The target is an ArsC family transcriptional regulator from Cyanobacteriota.

Target sequence: MSDRLRVWSYNRCSTCRRALAWLQDRGQDHDLFDITSAPPLAADLAHAMDQLGRKALFNTSGQSYRALGAAAVKAMSDAEALEALSSDGKLIKRPFVICPDGTVLVGFKPEVWSETLSG

Starting minibinder sequence: NHVSMKDLITAKIKRAIAEKKAAYYWKLAEKNDSLDEKDRKALDYLLDIIAKYSEKIEKYKKILKNQ

In silico complex, binder last:
């Protein structure tokens, strides 16, 4: 239960860079984590899955997803999907954000972020 | 009811076409370590097609094996 906006990103991800610049331009305080070396906890991912559905959480454009294959991912149970996401931060769609109120944002959509983060 | 070898081959071809198209988007994503929303939606649509035909291929193989 963090009182701060928590942001998981990846340095070389252009979408993540745009999102971080957007937060800085707004003066939005946040904690920043590398999604590969300090990934979200399994409990955070389960919370996100409950809110958004598991399909929204997968980084379908990444090499880890490509190695698993779309058929294998679709055949997973929710428990298997959670295990896969928590075991490999490269599988998690980024930026991955948990707001202080528990709202989850995945991927950068400025209009959605503006509505969600307006104070 | 009846599945032919032609049905299996057709499903494999449709999957292969979708896989080739998906490869374009994966290569684009490798350059930027991301994909814009439009291209991401196009890739996700192709991945749904790949999964659909992968399931059909396994189903057809089982049916043909039993006949």
């Amino acid at each position: 239960m963090s009182d701060r906006l928590r942001v998981w990103s990846y340095n070389r991800c252009s979408t993540c860079r745009r999102a971080l610049a957007w937060l800085q331009d707004r003066g939005q305080d946040h904690d920043l984590f590398d999604i590969t070396s300090a990934p979200p906890l399994a409990a955070d991912l389960a919370h996100a899955m409950d809110q958004l559905g598991r399909k929204a959480l997968f980084n379908t454009s990444g090499q880890s997803y490509r190695a698993l294959g779309a058929a294998a991912v679709k055949a997973m149970s929710d428990a298997e999907a959670l295990e896969a996401l928590s075991s490999d931060g490269k599988l998690i769609k980024r930026p991955f954000v948990i707001c202080p109120d528990g709202t989850v944002l995945v991927g950068f959509k400025p209009e959605v972020w503006s509505e969600t983060l307006s104070g | 009811n009846h599945v032919s070898m032609k049905d299996l081959i057709t499903a494999k071809i449709k999957r292969a076409i979708a896989e080739k198209k998906a490869a374009y988007y994966w290569k684009l994503a490798e350059k930027n370590d991301s994909l814009d929303e439009k291209d991401r939606k196009a890739l996700d649509y192709l991945l749904d097609i790949i999964a659909k035909y992968s399931e059909k291929i396994e189903k057809y193989k089982k049916i043909l094996k039993n006949q």

Every structure and effect reported here rests on a computed prediction of the interface, not on measurement.

The L47F variant is predicted to bind far less strongly than the starting design, our first incumbent. Leu47, on the binder's second helix, nestles against the target's Thr60, Tyr65 and Ala70. With phenylalanine there is no reliable predicted complex, which suggests that the rigid ring is too bulky for this spot.

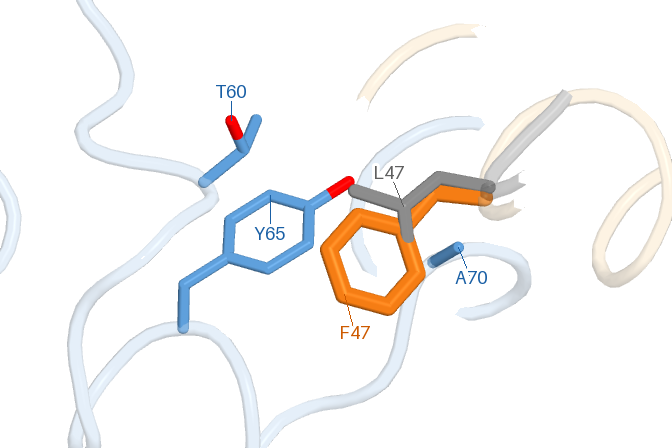
L47F laid onto the earlier design's pose, with the old side chain gray, the new one orange, and target residues Thr60, Tyr65 and Ala70 blue. Throughout, dashed lines are the polar contacts of just the one model drawn; only those that persist from model to model count as bonds in the text.

The binder bearing R40K is predicted to engage the target less tightly than the incumbent does. Arg40, on the second helix, hydrogen bonds to the target's Thr60 and Phe58 backbone, while lying against the like-charged Lys93. The lysine variant cannot be placed with confidence, perhaps because it keeps the repulsion but loses arginine's reach and branched hydrogen-bonding head.

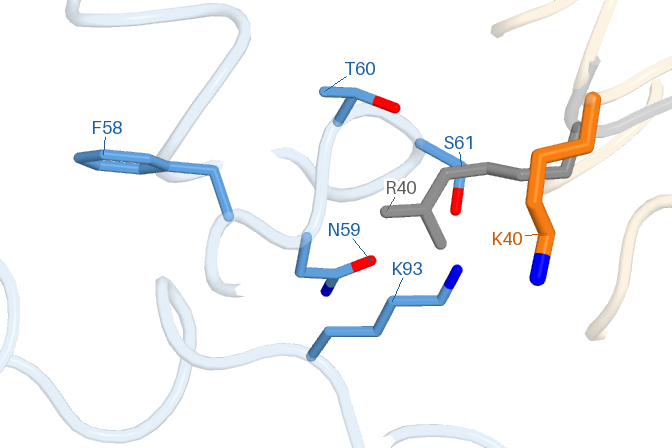
R40K with target residues Phe58, Thr60, Ser61 and Lys93.

Carrying D48P, the binder is expected to bind better than the incumbent. Asp48, on the second helix, forms a salt bridge with the target's Lys55, whereas proline makes no lasting contact. Elsewhere, binder Glu55 gains a salt bridge with target Lys74, binder Glu30 loses one with target Arg66, and binder Arg40 trades its hydrogen bonds for one to target Ser61. Proline often bends a helix, so it may help by reseating this one. D48P is carried forward.

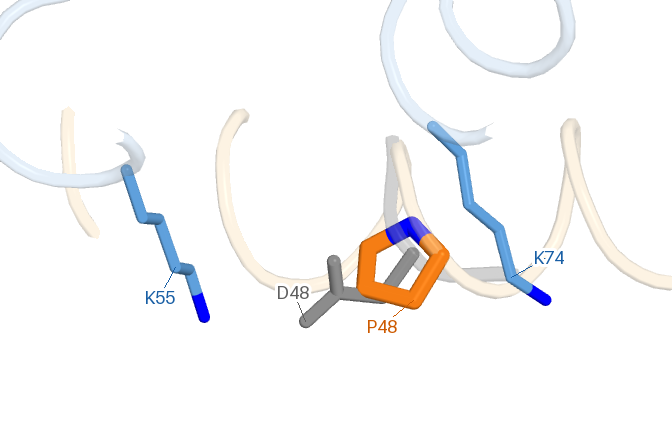
D48P with target residues Lys55 and Lys74.

The D33Y variant is predicted to bind much less strongly. In the incumbent, Asp33 sits in the loop between the binder's helices and makes a salt bridge with the target's Arg12. Tyrosine replaces a small acid with a large neutral ring, and either the lost charge or the added bulk could explain why no dependable pose emerges.

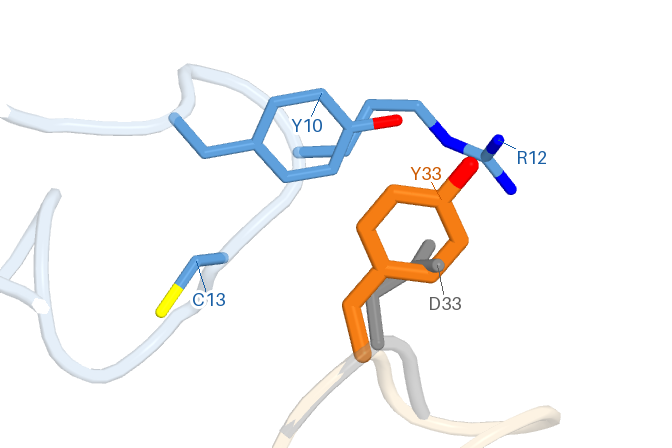
D33Y laid onto the earlier pose, with target residues Tyr10, Arg12 and Cys13.

With S54M, the modelled binder holds the target less tightly than the incumbent does. Ser54, on the second helix, only grazes the target's Ala71, while methionine packs against it. More contact might seem helpful, so the contacts do not explain this loss.

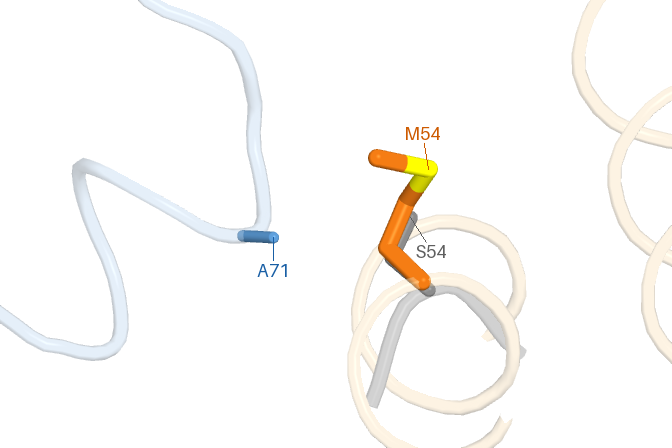
S54M with target residue Ala71.

Carrying E30L, the binder is predicted to bind far worse than the incumbent. Glu30, on the first helix, merely brushes the target's Gln63, yet leucine leaves the binding mode uncertain. The position may need a polar side chain, though so faint a contact hardly accounts for so large an effect.

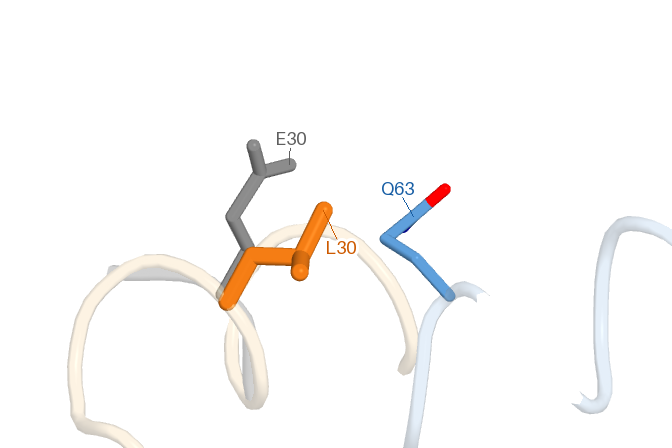
E30L laid onto the earlier pose, with target residue Gln63.

The L47V variant is predicted to bind less strongly than the incumbent. Valine keeps leucine's contacts with the target's Thr60 and Tyr65 but no longer reaches Ala70, and binder Ala51 loses touch with target Ala71. New contacts from the binder's loop to target Cys13, Ser14 and Thr15 do not make up the difference. With phenylalanine apparently too large and valine too short, leucine looks well matched to this patch.

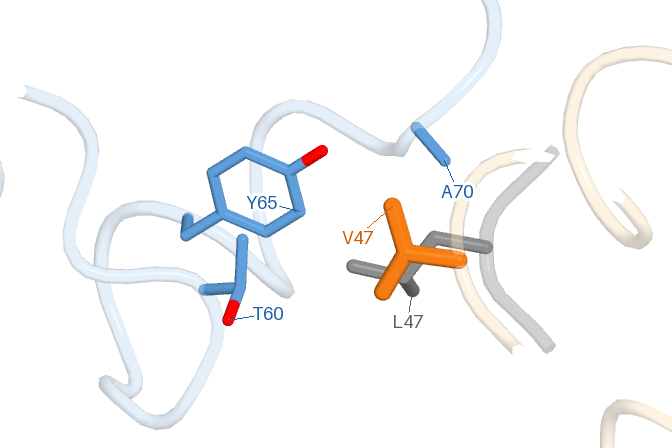
L47V with target residues Thr60, Tyr65 and Ala70.

The binder bearing L43T is expected to engage the target far less tightly than the incumbent does. Leu43, on the second helix, rests on the target's Ser61, and with threonine no convincing complex forms in the prediction. Shorter, more polar and less comfortable in a helix, threonine plausibly fails to cover that residue.

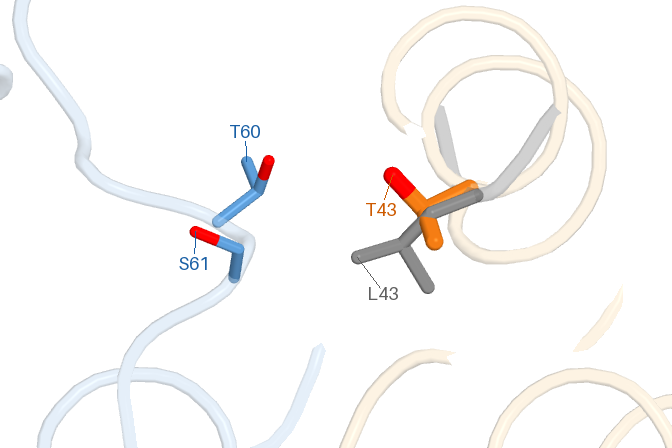
L43T laid onto the earlier pose, with target residues Thr60 and Ser61.

With W26Y, predicted binding is far worse than the incumbent's. Trp26, on the first helix, does two jobs: it hydrogen bonds to the backbone of the target's Thr60 and lies against Ser61 and Arg66. The variant has no trustworthy pose. Tyrosine is also an aromatic hydrogen-bond donor, but its smaller ring and differently placed donor likely cannot do both jobs at once.

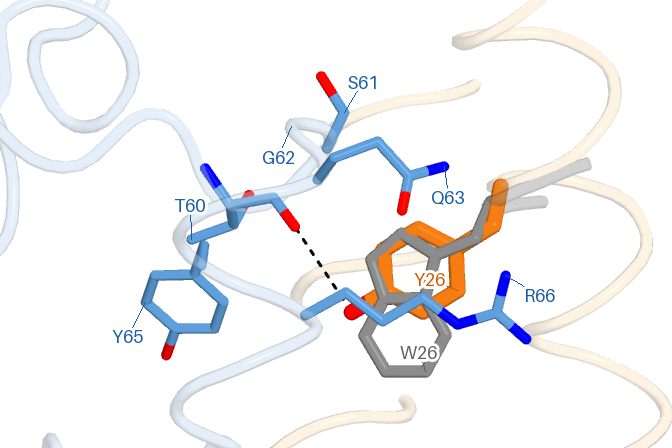
W26Y with target residues including Thr60, Ser61 and Arg66.

The D33L variant is expected to bind far less strongly than the incumbent. Leucine cannot form the salt bridge that this loop aspartate makes with the target's Arg12, and the binder's placement becomes unreliable. Leucine is much closer to aspartate in size than tyrosine is, so the two results together point toward the missing charge.

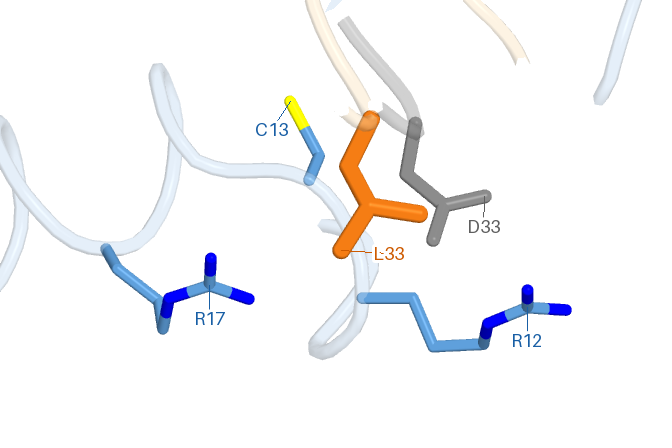
D33L laid onto the earlier pose, with target residues Arg12, Cys13 and Arg17.

The binder bearing L64I is predicted to engage the target about as tightly as the incumbent does. Position 64 lies near the end of the second helix, where neither side chain has a lasting contact with the target. Binder Arg40 regains a hydrogen bond to target Thr60 without evident benefit, and Leu64 stays.

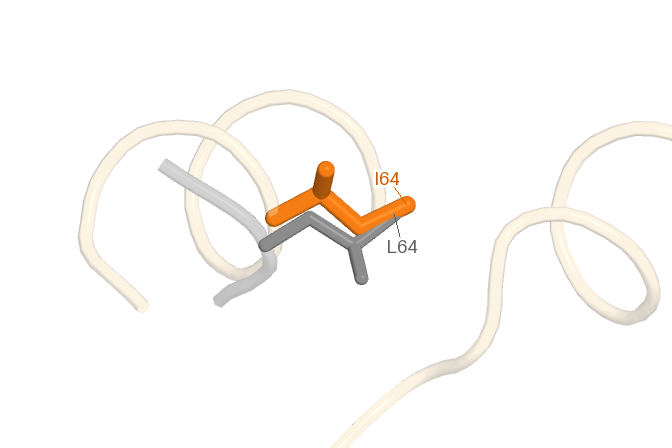
L64I, with no target residue close enough to be drawn.

Carrying L35G, the binder is expected to bind much worse than the incumbent. Leu35 reaches from the loop to the target's Ser61, and without it the prediction settles on no clear pose. Glycine removes the side chain and adds flexibility, and both changes may contribute.

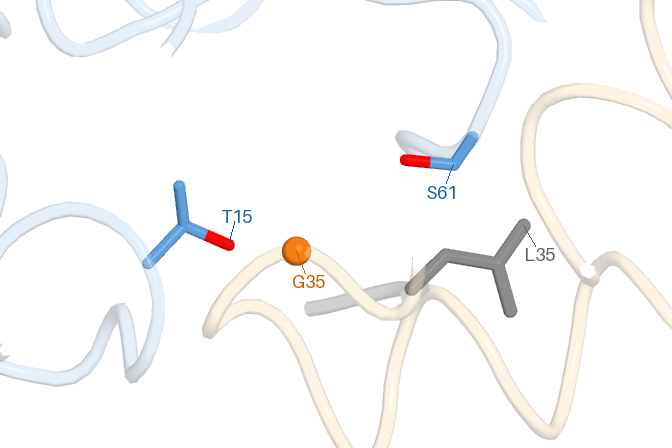
L35G laid onto the earlier pose, with target residues Thr15 and Ser61.

The W26R variant is predicted to bind far less strongly than the incumbent. Arginine can donate hydrogen bonds, but it lacks the broad ring that tryptophan lays against the target's Ser61 and Arg66, and it would bring a positive charge near the latter. As with tyrosine, no reliable complex results, suggesting that tryptophan's particular shape matters.

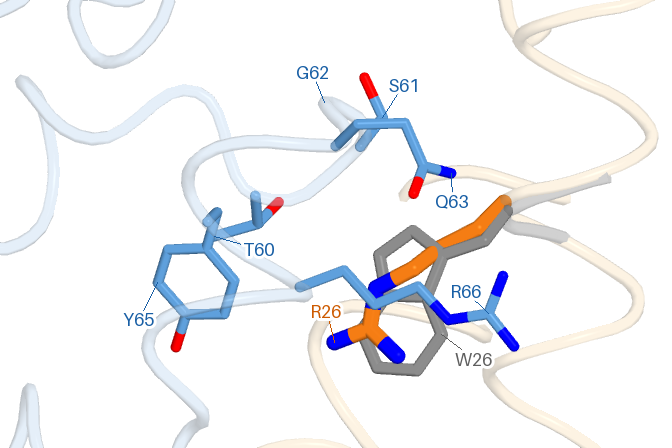
W26R laid onto the earlier pose, with target residues including Thr60, Ser61 and Arg66.

With I50D, the modelled binder engages the target more tightly than the incumbent does. Ile50, on the second helix, has no consistent target contact, and aspartate only skims the target's Ala70. The gains appear farther away: binder Glu30 hydrogen bonds to target Gln63, and binder Asn32 settles against target Ser14 with a hydrogen bond between their backbones. The benefit therefore seems indirect. I50D joins D48P in the incumbent.

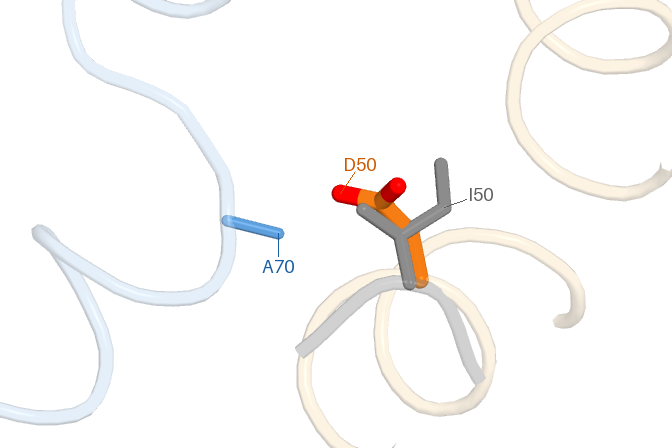
I50D with target residue Ala70.

Carrying R40Q, the binder is predicted to bind better than the incumbent. At this stage Arg40 hydrogen bonds to the target's Thr60 and Ser61 but still lies beside its Lys93. Glutamine keeps only the Thr60 bond, and binder Glu30 loses its bond to target Gln63. Considering lysine's result too, the likely gain is hydrogen bonding without charge repulsion, even at the cost of some contacts. R40Q is kept.

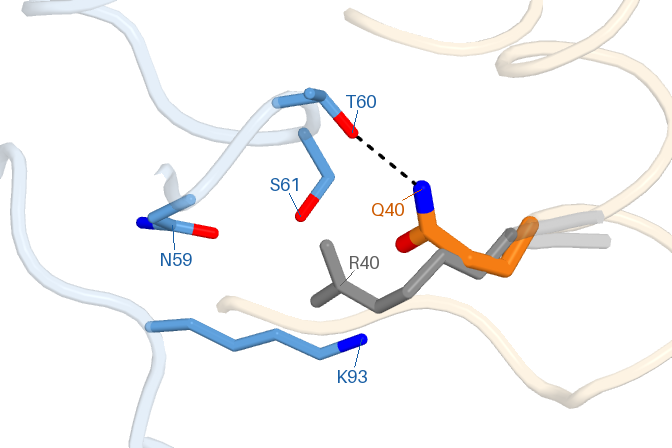
R40Q with target residues Asn59, Thr60, Ser61 and Lys93.

The D50L variant is predicted to bind about as strongly as the incumbent. Like aspartate, leucine scarcely meets the target's Ala70, and a new salt bridge between binder Glu19 and target Arg66 brings no clear advantage. Asp50 stays, but the tie suggests that its earlier gain owes more to removing the beta-branched isoleucine than to adding a charge.

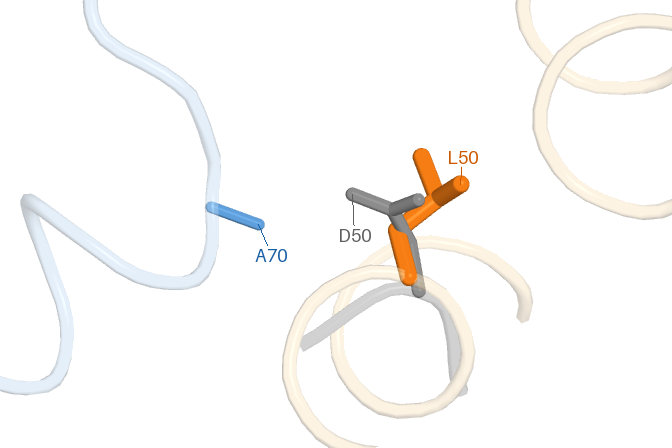
D50L with target residue Ala70.

The binder bearing S54Y is expected to hold the target about as tightly as the incumbent does. Tyrosine leans on the target's Ala71, which serine hardly reaches, but the extra contact brings no gain and Ser54 stays. Since this large ring is tolerated, bulk alone is unlikely to explain methionine's poorer result.

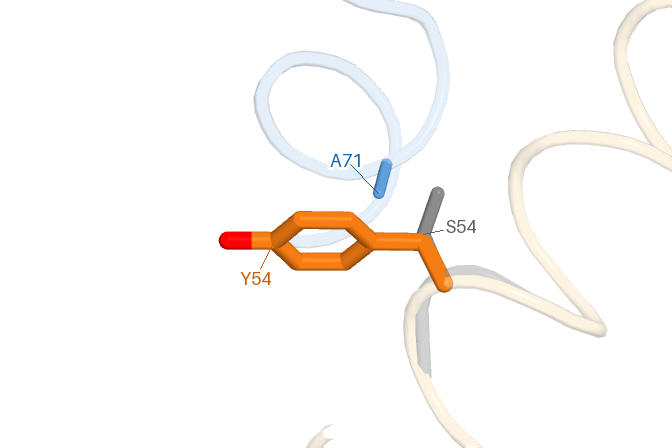
S54Y with target residue Ala71.

The best design overall carries R40Q/D48P/I50D. Its interface is modelled with confidence, and it is predicted to bind far better than the starting design.

Final sequence: NHVSMKDLITAKIKRAIAEKKAAYYWKLAEKNDSLDEKDQKALDYLLPIDAKYSEKIEKYKKILKNQ

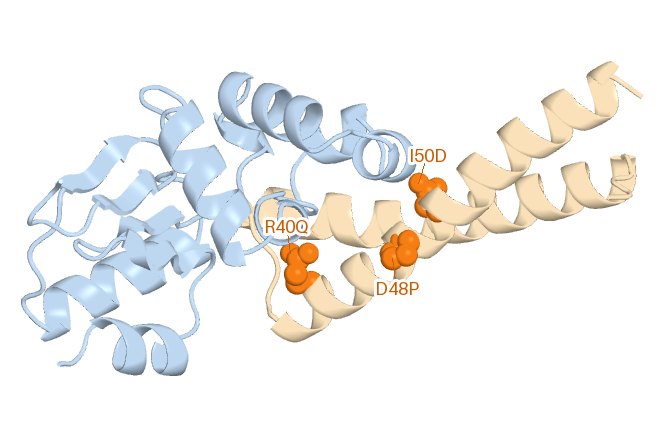
The whole final complex, with the target pale blue, the binder pale orange and the R40Q/D48P/I50D side chains as orange spheres.

The predictions favor a binder that surrounds the target's Thr60 and Ser61 with closely fitting side chains. On the binder, that means tryptophan at 26, leucines at 35 and 43, and a leucine at 47 that also reaches the target's Tyr65 and Ala70. Binder Gln40 and Asp44 add hydrogen bonds to target Thr60, with neutral glutamine preferred over a positive residue beside target Lys93. Around this core, the favored binder keeps an acidic Asp33 near the target's Arg12 and Arg94, uses Asn32 and Ser34 to hydrogen bond to target Ser14, and pairs Glu55 with target Lys74.

At binder positions with little direct contact, the predictions favor proline at 48, aspartate or leucine over isoleucine at 50, and glutamate over leucine at 30. They argue against replacing Trp26, shrinking the interface leucines, putting a phenylalanine at 47 or swapping Asp33 for a hydrophobic residue, and they offer no reward for the larger side chains tried at 54.